# Nanobody mutations against endoribonuclease YbeY, one mutant at a time

Target, endoribonuclease YbeY from *Calditerrivibrio nitroreducens*: MEIIFLIDNEKDYPLNVDMLQDISYEILKHEKISFPFNTAEISLVITDDEEMKEINRLYRKIDSTTDVLSFPINDGKDIKSNILGDIVISYDKAKSQSVENECTIEEEIAFLFIHGLLHLLGYDHDSSEVDEKEMFEMQEDFFQKFFNK

Starting nanobody, numbered straight along the chain like the target: QVQLQESGGGLVQAGESLRLSCAASGGTSDIFLMGWFRQAPGKEREFVASILLVLDRPYAMDFVKGRFTISRDNSKNTLYLQMNSLKPEDTAVYYCAAATEFSGNISTMPYAYWGQGTQVTVSS

In silico complex, binder last:
């Protein structure tokens, strides 16, 4: 399986694309995503708080910024398009959260990316407290496996 | 009150091309997603392609990948579907659709606004 990123990073923020591709491969392999697809395409947008606020207002009807949004195309793991969807990350939020979490901004971006990718695969932390805990534990597990934490 | 009007359908032979257009009017400022669906006789309506407007990001289902291209002209509030290498199985009524609220996922979420459809017929 090949992973193709479609990257929009207009402000040219530092971004370790190879790391995110490796993470994506491990997650998709672990989740045993069913084919007929030989490739997976992921749209990744790295932006600022100003643009994120506008996206969040239009899509969630919440007039504030956030750290990550995702827009899945498929119905969970019922994959009928090799395009999985969009993951939008605020670099400003990743930077402030990396300080709060005492990690590198690269690590925080990876953590947010894992969250977004799990959403593209149909995991949803908003449906119940149990689902929220399960998704967060998966997110933590993948993060720690990749960063040896 | 978003209103959508499709055009460009017709009868063509296999291997030929068509370009569908969808003109959007009314309260279009809150539209974040526009797309194309199709419905063949006796089948359920199926998602074909969409474009996420704020990101200008197009998507297409695998069954049309490489043959169909979705695009838009923001200055004219018009969505296009360029359909190349048409096959008889592409025969369907094609619908333009628009969403102002996101729910679930792009391919199966309810779209709030729909055009009346345009017939595409591909003969062998």
């Amino acid at each position: 399986m090949e992973i193709i990123f479609l990257i929009d990073n207009e402000k040219d923020y530092p971004l370790n694309v190879d790391m995110l591709q490796d993470i994506s491969y491990e997650i998709l392999k672990h989740e045993k995503i069913s084919f007929p697809f030989n490739t997976a395409e992921i749209s990744l947008v790295i932006t600022d708080d100003e643009e994120m606020k506008e996206i969040n207002r239009l899509y969630r009807k919440i007039d504030s910024t956030t750290d990550v949004l995702s827009f899945p195309i498929n119905d969970g793991k019922d994959i009928k398009s090799n395009i999985l969807g969009d993951i939008v990350i605020s670099y400003d939020k990743a930077k402030s959260q990396s300080v709060e979490n005492e990690c590198t901004i690269e690590e925080e971006i990876a953590f947010l990316f894992i969250h977004g990718l799990l959403h593209l695969l149909g995991y949803d932390h908003d449906s119940s407290e149990v689902d929220e805990k399960e998704m967060f534990e998966m997110q933590e597990d993948f993060f720690q496996k990749f960063f040896n934490k | 009150q978003v209103q959508l009007q499709e055009s460009g359908g017709g009868l063509v032979q296999a291997g030929e091309s068509l370009r569908l257009s969808c003109a959007a009017s009314g309260g279009t400022s809150d539209i974040f997603l526009m797309g194309w669906f199709r419905q063949a006789p006796g089948k359920e309506r199926e998602f074909v392609a969409s474009i996420l407007l704020v990101l200008d990001r197009p998507y297409a289902m695998d069954f049309v990948k490489g043959r169909f291209t979705i695009s838009r002209d923001n200055s004219k509030n018009t969505l296009y579907l360029q359909m190349n290498s048409l096959k008889p199985e592409d025969t369907a009524v094609y619908y333009c659709a628009a969403a102002t609220e996101f729910s679930g996922n792009i391919s199966t979420m309810p779209y709030a606004y729909w055009g009346q459809g345009t017939q595409v017929t591909v003969s062998s």

Every structure here is a computed model, and "better" or "worse" is a label derived from how its interface scored, not from a binding measurement.

## CDR2 against the target's helix and strands

For the Val54Met + Tyr59Phe variant, predicted affinity for the target relative to the running best (here, the starting nanobody) stayed level, so neither mutation was kept. Both residues are in CDR2. Val54 sat against the target's helix at Ile55, Leu58 and Tyr59; Met54 held those contacts, reached Glu54, and added a hydrogen bond from its own backbone to target Tyr59. Binder Tyr59 had packed on target Ile73, Ile83 and Asp86, with a hydrogen bond to Asp86. Phe59 kept the packing and touched Gly85 too, but without a hydroxyl it lost that bond. Binder Arg57 also lost its salt bridge with Asp86, though it still packed there. Gains and losses may have cancelled, but the pair can't be split.

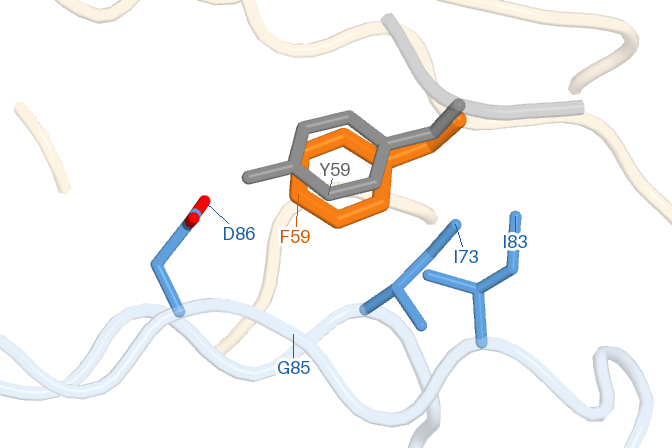
Close-up of Tyr59Phe, with the old side chain in gray, the new one in orange, and target residues Ile73, Ile83, Gly85 and Asp86 in blue. Here and below, any dashes link polar atoms that lie close in one sampled model; the text counts only contacts that most of the models share.

Per the model, Leu52Phe probably left recognition of the target intact, and the running best stayed as it was. Leu52, also in CDR2, packed on target Tyr59 and Phe71, and Phe52 packed on the same two. Nearby, binder Leu55 picked up target Tyr59 while Val54 lost Ile55. My reading is that this hydrophobic spot accepts either side chain, and the aromatic ring brought no clear extra benefit.

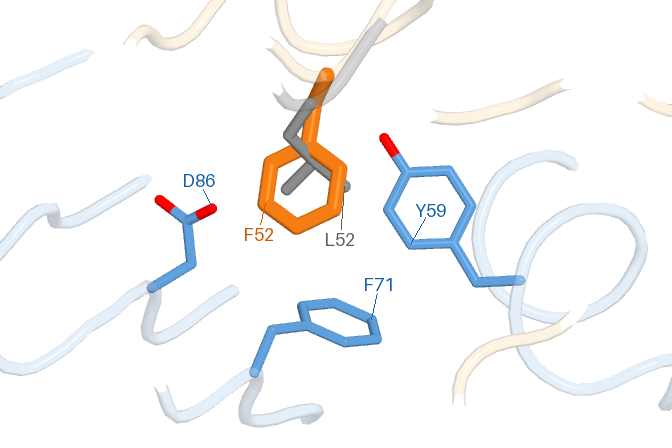
Close-up of Leu52Phe beside target residues Tyr59, Phe71 and Asp86.

With Val54Ile + Thr100Asp in place, the binder was predicted to outperform the running best, and it became the new one. Ile54 stayed on the helix, packing on target Glu54, Ile55 and Leu58, though no longer on Tyr59. Residue 100 is in CDR3, where Thr100 made a hydrogen bond from its backbone to target Lys61; Asp100 made the same one. An acidic side chain near a lysine is a sensible match in charge, so that may have helped, but no salt bridge showed up in the model. This mutant alone can't say which mutation mattered.

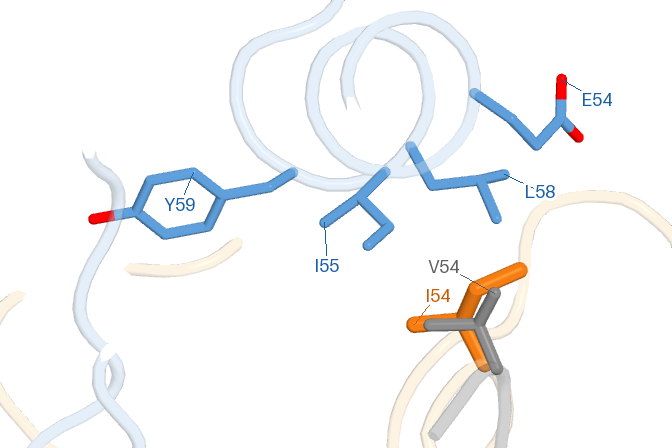
Close-up of Val54Ile with target residues Glu54, Ile55, Leu58 and Tyr59.

## CDR3 along the Phe71 to Asp75 stretch

The binder was next altered by Phe102Tyr + Ile106Val. Its predicted grip on the target was thereby loosened, and by a lot, so the running best stood. Phe102 had packed on target Tyr59 and Pro72; Tyr102 kept only Tyr59. Ile106 had paired backbone to backbone with Pro72 while its side chain packed on Pro72 and Ile73. Val106 kept the pairing but lost the packing. Farther off, Leu55 came away from target Phe71 and binder Tyr59 from Ile83. The likely cause is lost hydrophobic contact, with no way to divide the blame.

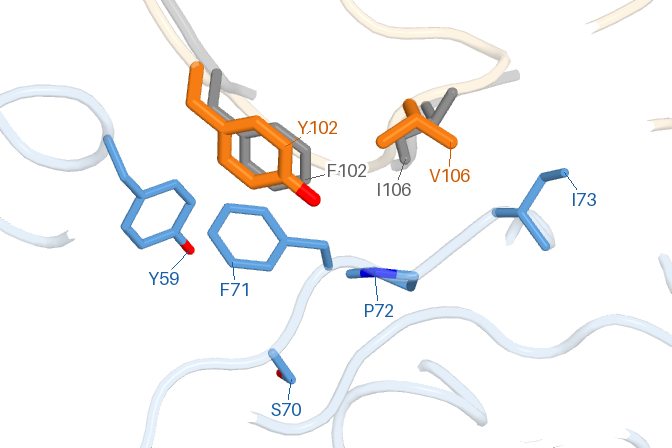
Close-up of Ile106Val and Phe102Tyr near target residues Tyr59, Ser70, Phe71, Pro72 and Ile73.

If I had to sum up Asn105Ser + Ser107Leu in a word, it'd be better, as a prediction, and both mutations went into the new running best. Asn105 had packed on target Pro72, Ile73, Asn74 and Asp75. The smaller Ser105 kept Pro72 and used its side chain to hydrogen-bond the backbone of Ile73 and Asn74. Ser107 had paired with Ile73 through its backbone and also bonded that residue's backbone through its side chain. Leu107 gave up the side-chain bond, kept the pairing, and packed on Ile73 and Lys80. Elsewhere, binder Asp30 formed a salt bridge with target Arg57, and binder Tyr59 moved its hydrogen bond from Asp86 to Ser81. Leucine's added hydrophobic surface against Ile73 is a reasonable partial explanation, but the two mutations came together.

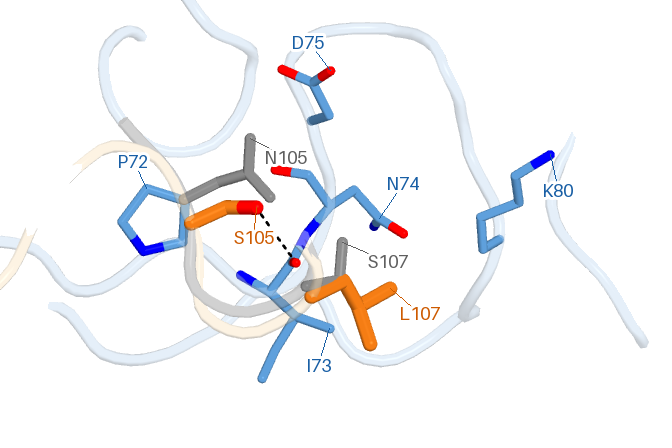
Close-up of Asn105Ser and Ser107Leu with target residues Pro72, Ile73, Asn74, Asp75 and Lys80.

The Gly104Ser variant is predicted to bind much more weakly than the running best, so Gly104 stayed. This CDR3 glycine had only a marginal contact with target Pro72, and Ser104 had no lasting contact at all. Yet the whole predicted placement of the binder shifted: Leu55 left target Asp86 and Val88, and binder Tyr59 lost its bond to Ser81. Binder Arg57 found a new salt bridge with target Asp8, which evidently didn't compensate. Glycine has no side chain, so even a small one may have disturbed the loop here, though the contacts don't prove that.

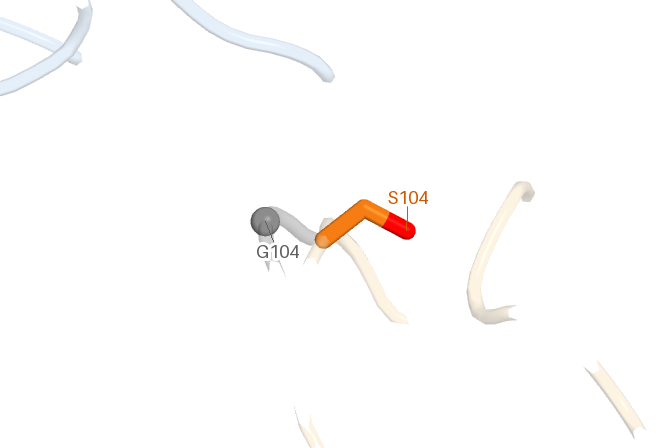
Close-up of Gly104Ser, where no target residue is close enough to be drawn.

For the Ser105Tyr + Leu107Tyr variant, predicted affinity for the target relative to the running best fell sharply, and neither mutation was adopted. Tyr105 packed on target Pro72, Asn74, Asp75 and His125 and hydrogen-bonded His125, but the serine's bonds to the backbone of Ile73 and Asn74 were gone. Tyr107 still touched Ile73, but lost the backbone pairing and the contact with Lys80. The binder's placement shifted again, and Asp30 swapped target Arg57 for Lys61. Two bulky rings were probably too large for this stretch, whatever new contacts they found.

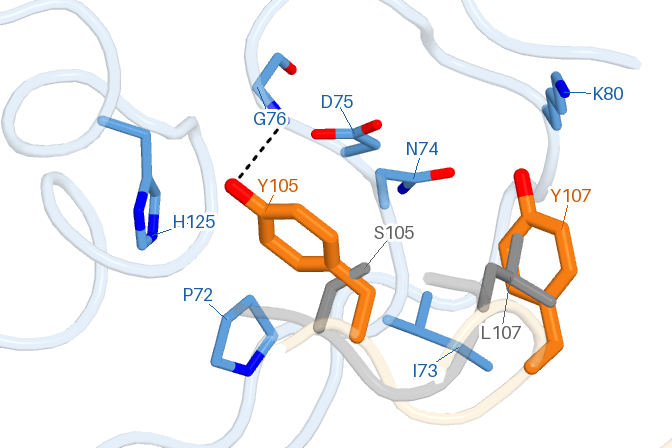
Close-up of Ser105Tyr and Leu107Tyr with target residues Pro72, Ile73, Asn74, Asp75, Gly76, Lys80 and His125.

## CDR1 at Leu58, then back along CDR3

Per the model, Phe32Leu probably enhanced recognition of the target, and it joined the running best. Residue 32 is in CDR1, and both the old phenylalanine and the new leucine packed on target Leu58. The only other listed change was a loss: binder Arg57 no longer hydrogen-bonded target Ser43. The contacts therefore don't explain the gain. At most, the smaller leucine suits this hydrophobic spot without needing an aromatic ring.

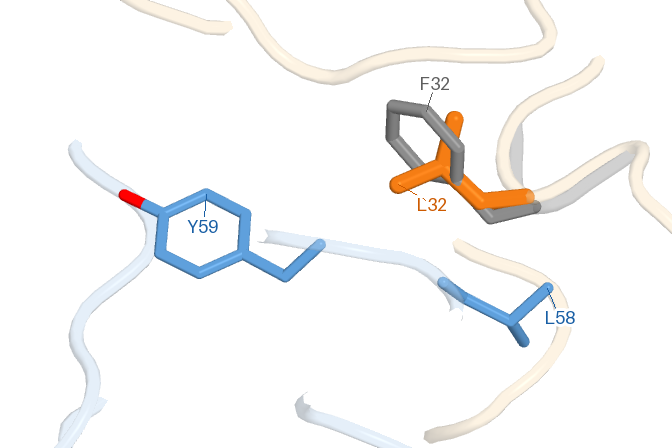
Close-up of Phe32Leu beside target residues Leu58 and Tyr59.

With Ser105Arg + Leu107Ser in place, the binder was predicted to underperform the running best by a wide margin, and it was dropped. Arg105 looked busy: it packed on target Pro72, Asn74 and Asp75, bonded the backbone of Asn74, and formed a salt bridge with Asp124. Ser107 kept the backbone pairing with Ile73 and regained a side-chain bond to that residue's backbone, but lost the leucine's packing on Ile73 and Lys80. Binder Tyr59 also moved its hydrogen bond from Ser81 back to Asp86. The lost hydrophobic packing may have hurt, but this pair doesn't show which position did the damage.

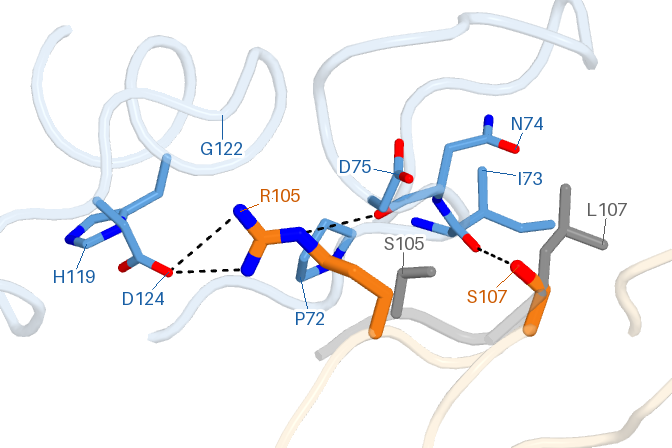
Close-up of Ser105Arg and Leu107Ser with target residues Pro72, Ile73, Asn74, Asp75, His119, Gly122 and Asp124.

The binder was then altered by Ile54Val, a return to the original residue. Its predicted grip on the target was kept as it was, and so was the running best, with Ile54. Valine packed on target Ile55 and Leu58 as isoleucine had, and also touched Phe71. The two are similar branched hydrophobic residues, so a level result makes sense. It also hints that Thr100Asp may have done more than Val54Ile in the earlier pair, though the rest of the binder had changed since.

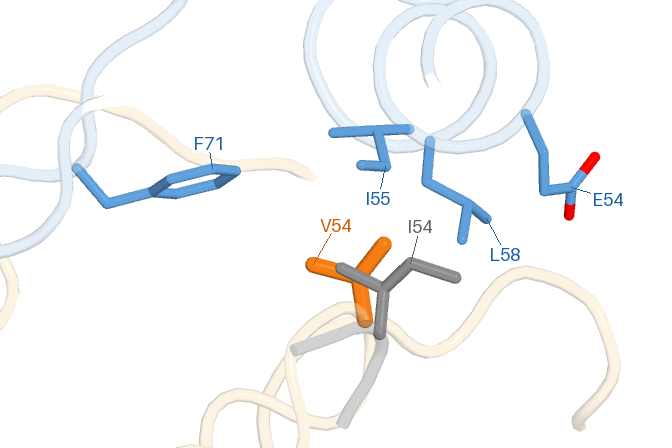
Close-up of Ile54Val with target residues Glu54, Ile55, Leu58 and Phe71.

If I had to sum up Asp100Leu + Leu107Ser in a word, it'd be worse, and the predicted drop was large; the running best was unchanged. Leu100 preserved the backbone hydrogen bond to target Lys61, but removed the negative charge near that lysine. Ser107 kept its pairing with Ile73, added a side-chain bond to the same backbone, and still packed on Ile73, but lost Lys80. Leu55 traded target Val88 for Val45. Losing the acid and losing the leucine are both plausible causes, and they can't be separated here.

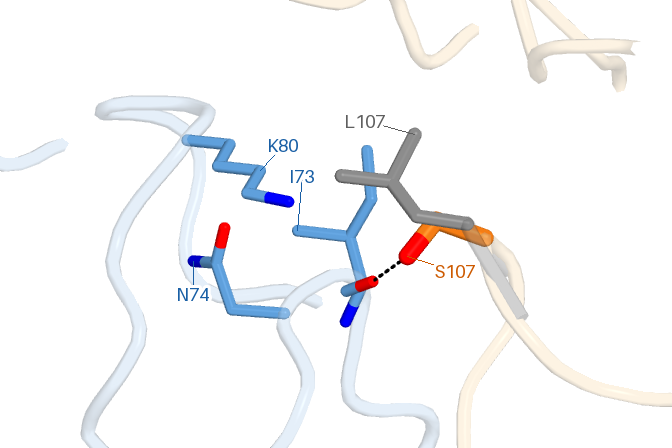
Close-up of Leu107Ser with target residues Ile73, Asn74 and Lys80.

The Asp100Gln + Ile106Leu variant is also expected to bind less tightly than the running best, going by the model, so it wasn't kept. On paper nothing moved: Gln100 made the same backbone hydrogen bond to target Lys61, and Leu106 paired with Pro72 and packed on Ile73 just as Ile106 had. The contacts don't account for the drop. Glutamine is neutral, so the lost charge near Lys61 is one candidate.

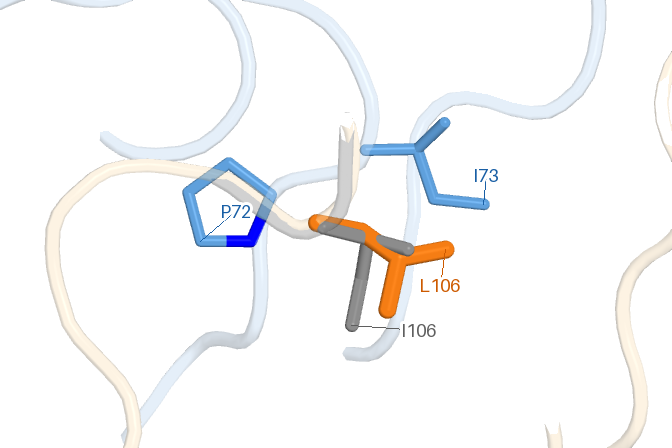
Close-up of Ile106Leu with target residues Pro72 and Ile73.

## CDR2 and its neighbours once more

For the Leu52Met + Arg57His variant, predicted affinity for the target relative to the running best fell, and both original residues stayed. Met52 kept target Phe71 and gained Tyr59. Arg57 had packed on target Asp86 and formed a salt bridge with it; His57 packed on Leu6, Ser43 and Asp86, with a hydrogen bond to Asp86 instead. The salt bridge between binder Asp30 and target Arg57 also disappeared. Histidine carries positive charge less reliably than arginine, which may matter opposite an aspartate, but methionine's share is unknown.

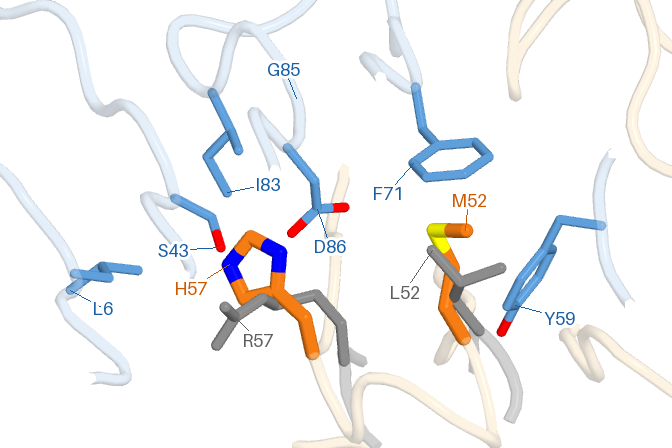
Close-up of Arg57His and Leu52Met with target residues Leu6, Ser43, Tyr59, Phe71, Ile83, Gly85 and Asp86.

Per the model, Ser105Arg, this time alone, probably impaired recognition of the target badly, and Ser105 remained. Arg105 again formed the salt bridge with target Asp124, and its side chain bonded the backbone of Asn74 and His119. It lost serine's bond to the backbone of Ile73. Away from the site, the salt bridge between binder Asp30 and target Arg57 broke, and binder Arg57 stopped packing on Asp86. So arginine here is enough for a large predicted loss without any change at 107. Its bulk is the likely problem, even with a charge partner available.

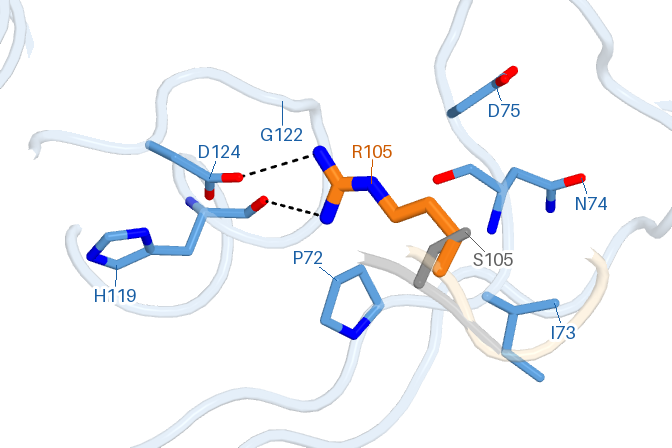
Close-up of Ser105Arg with target residues Pro72, Ile73, Asn74, Asp75, His119, Gly122 and Asp124.

With Leu32Ile + Leu107Ser in place, the binder was predicted to underperform the running best by a wide margin, so both leucines stayed. Ile32 actually gained contacts, packing on target Leu58 and Tyr59 and making a backbone hydrogen bond to Tyr59. Ser107 kept its pairing and packing with Ile73 and added a side-chain bond to that backbone, but again lost Lys80. Binder Asp30 lost target Arg57, and Leu55 lost Val88. Reduced hydrophobic bulk at 107 is a recurring suspect, though Leu107Ser was never tried alone.

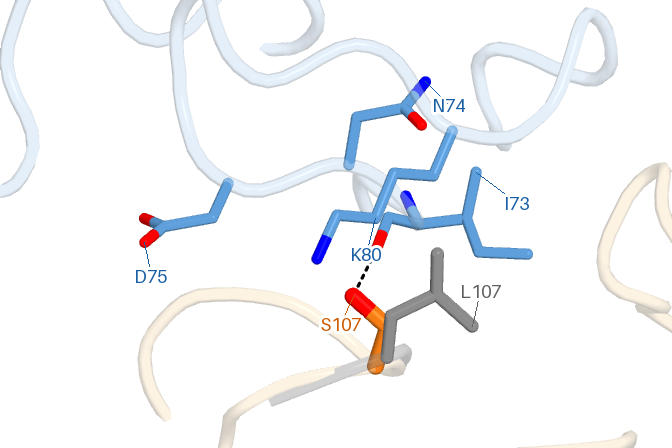
Close-up of Leu107Ser with target residues Ile73, Asn74, Asp75 and Lys80.

The binder was altered by Tyr59Glu. Its predicted grip on the target was thereby loosened, and Tyr59 was retained. The tyrosine had packed on target Ile73, Ser81 and Ile83 and hydrogen-bonded Ser81. Glu59 had none of that and sat close to target Asp86. Two negative charges repel, which is the simplest explanation.

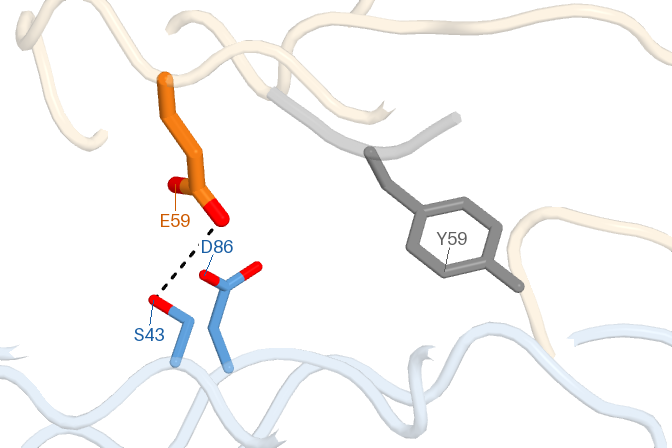
Close-up of Tyr59Glu, with the old binder laid onto the new pose and target residues Ser43 and Asp86 drawn.

## The final design

The overall best was the running best after Phe32Leu, which carries Phe32Leu, Val54Ile, Thr100Asp, Asn105Ser and Ser107Leu. It is predicted to be far better than the starting nanobody.

Final design: QVQLQESGGGLVQAGESLRLSCAASGGTSDILLMGWFRQAPGKEREFVASILLILDRPYAMDFVKGRFTISRDNSKNTLYLQMNSLKPEDTAVYYCAAADEFSGSILTMPYAYWGQGTQVTVSS

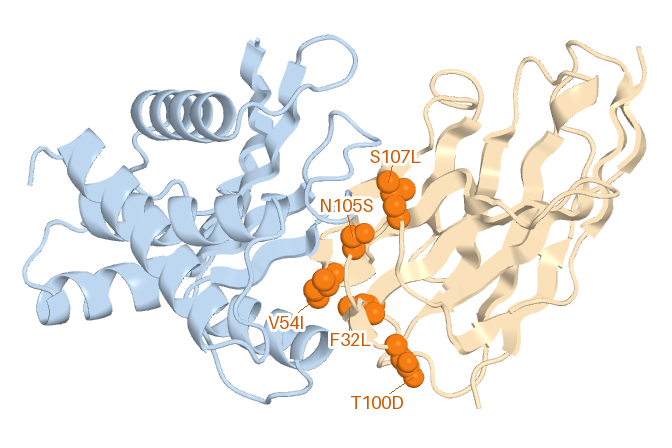
The whole final complex, with the target in pale blue, the binder in pale orange, and the side chains that differ from the start as orange spheres.

## What this target wants from a binder

The predictions favor a CDR3 that lies closely along target Phe71 to Asp75. Position 105 wants a small polar side chain such as serine; arginine was costly on its own, despite its salt bridge. Gly104 should stay glycine. Leucine looks best at 107, and phenylalanine at 102 and isoleucine at 106 look worth keeping, but the evidence for all three comes from paired mutations. So does the case for an acid at 100, near target Lys61.

Against the target's helix, the predictions favor hydrophobic side chains: leucine over phenylalanine at 32, and isoleucine or valine at 54. Position 52 accepts leucine or phenylalanine. Near target Asp86, keep Tyr59 and avoid an acid there; arginine at 57 is the sensible choice, with less certainty. Above all, avoid bulk at 105 and don't judge a mutation by its new contacts alone, because several mutants gained them and were still predicted to bind worse.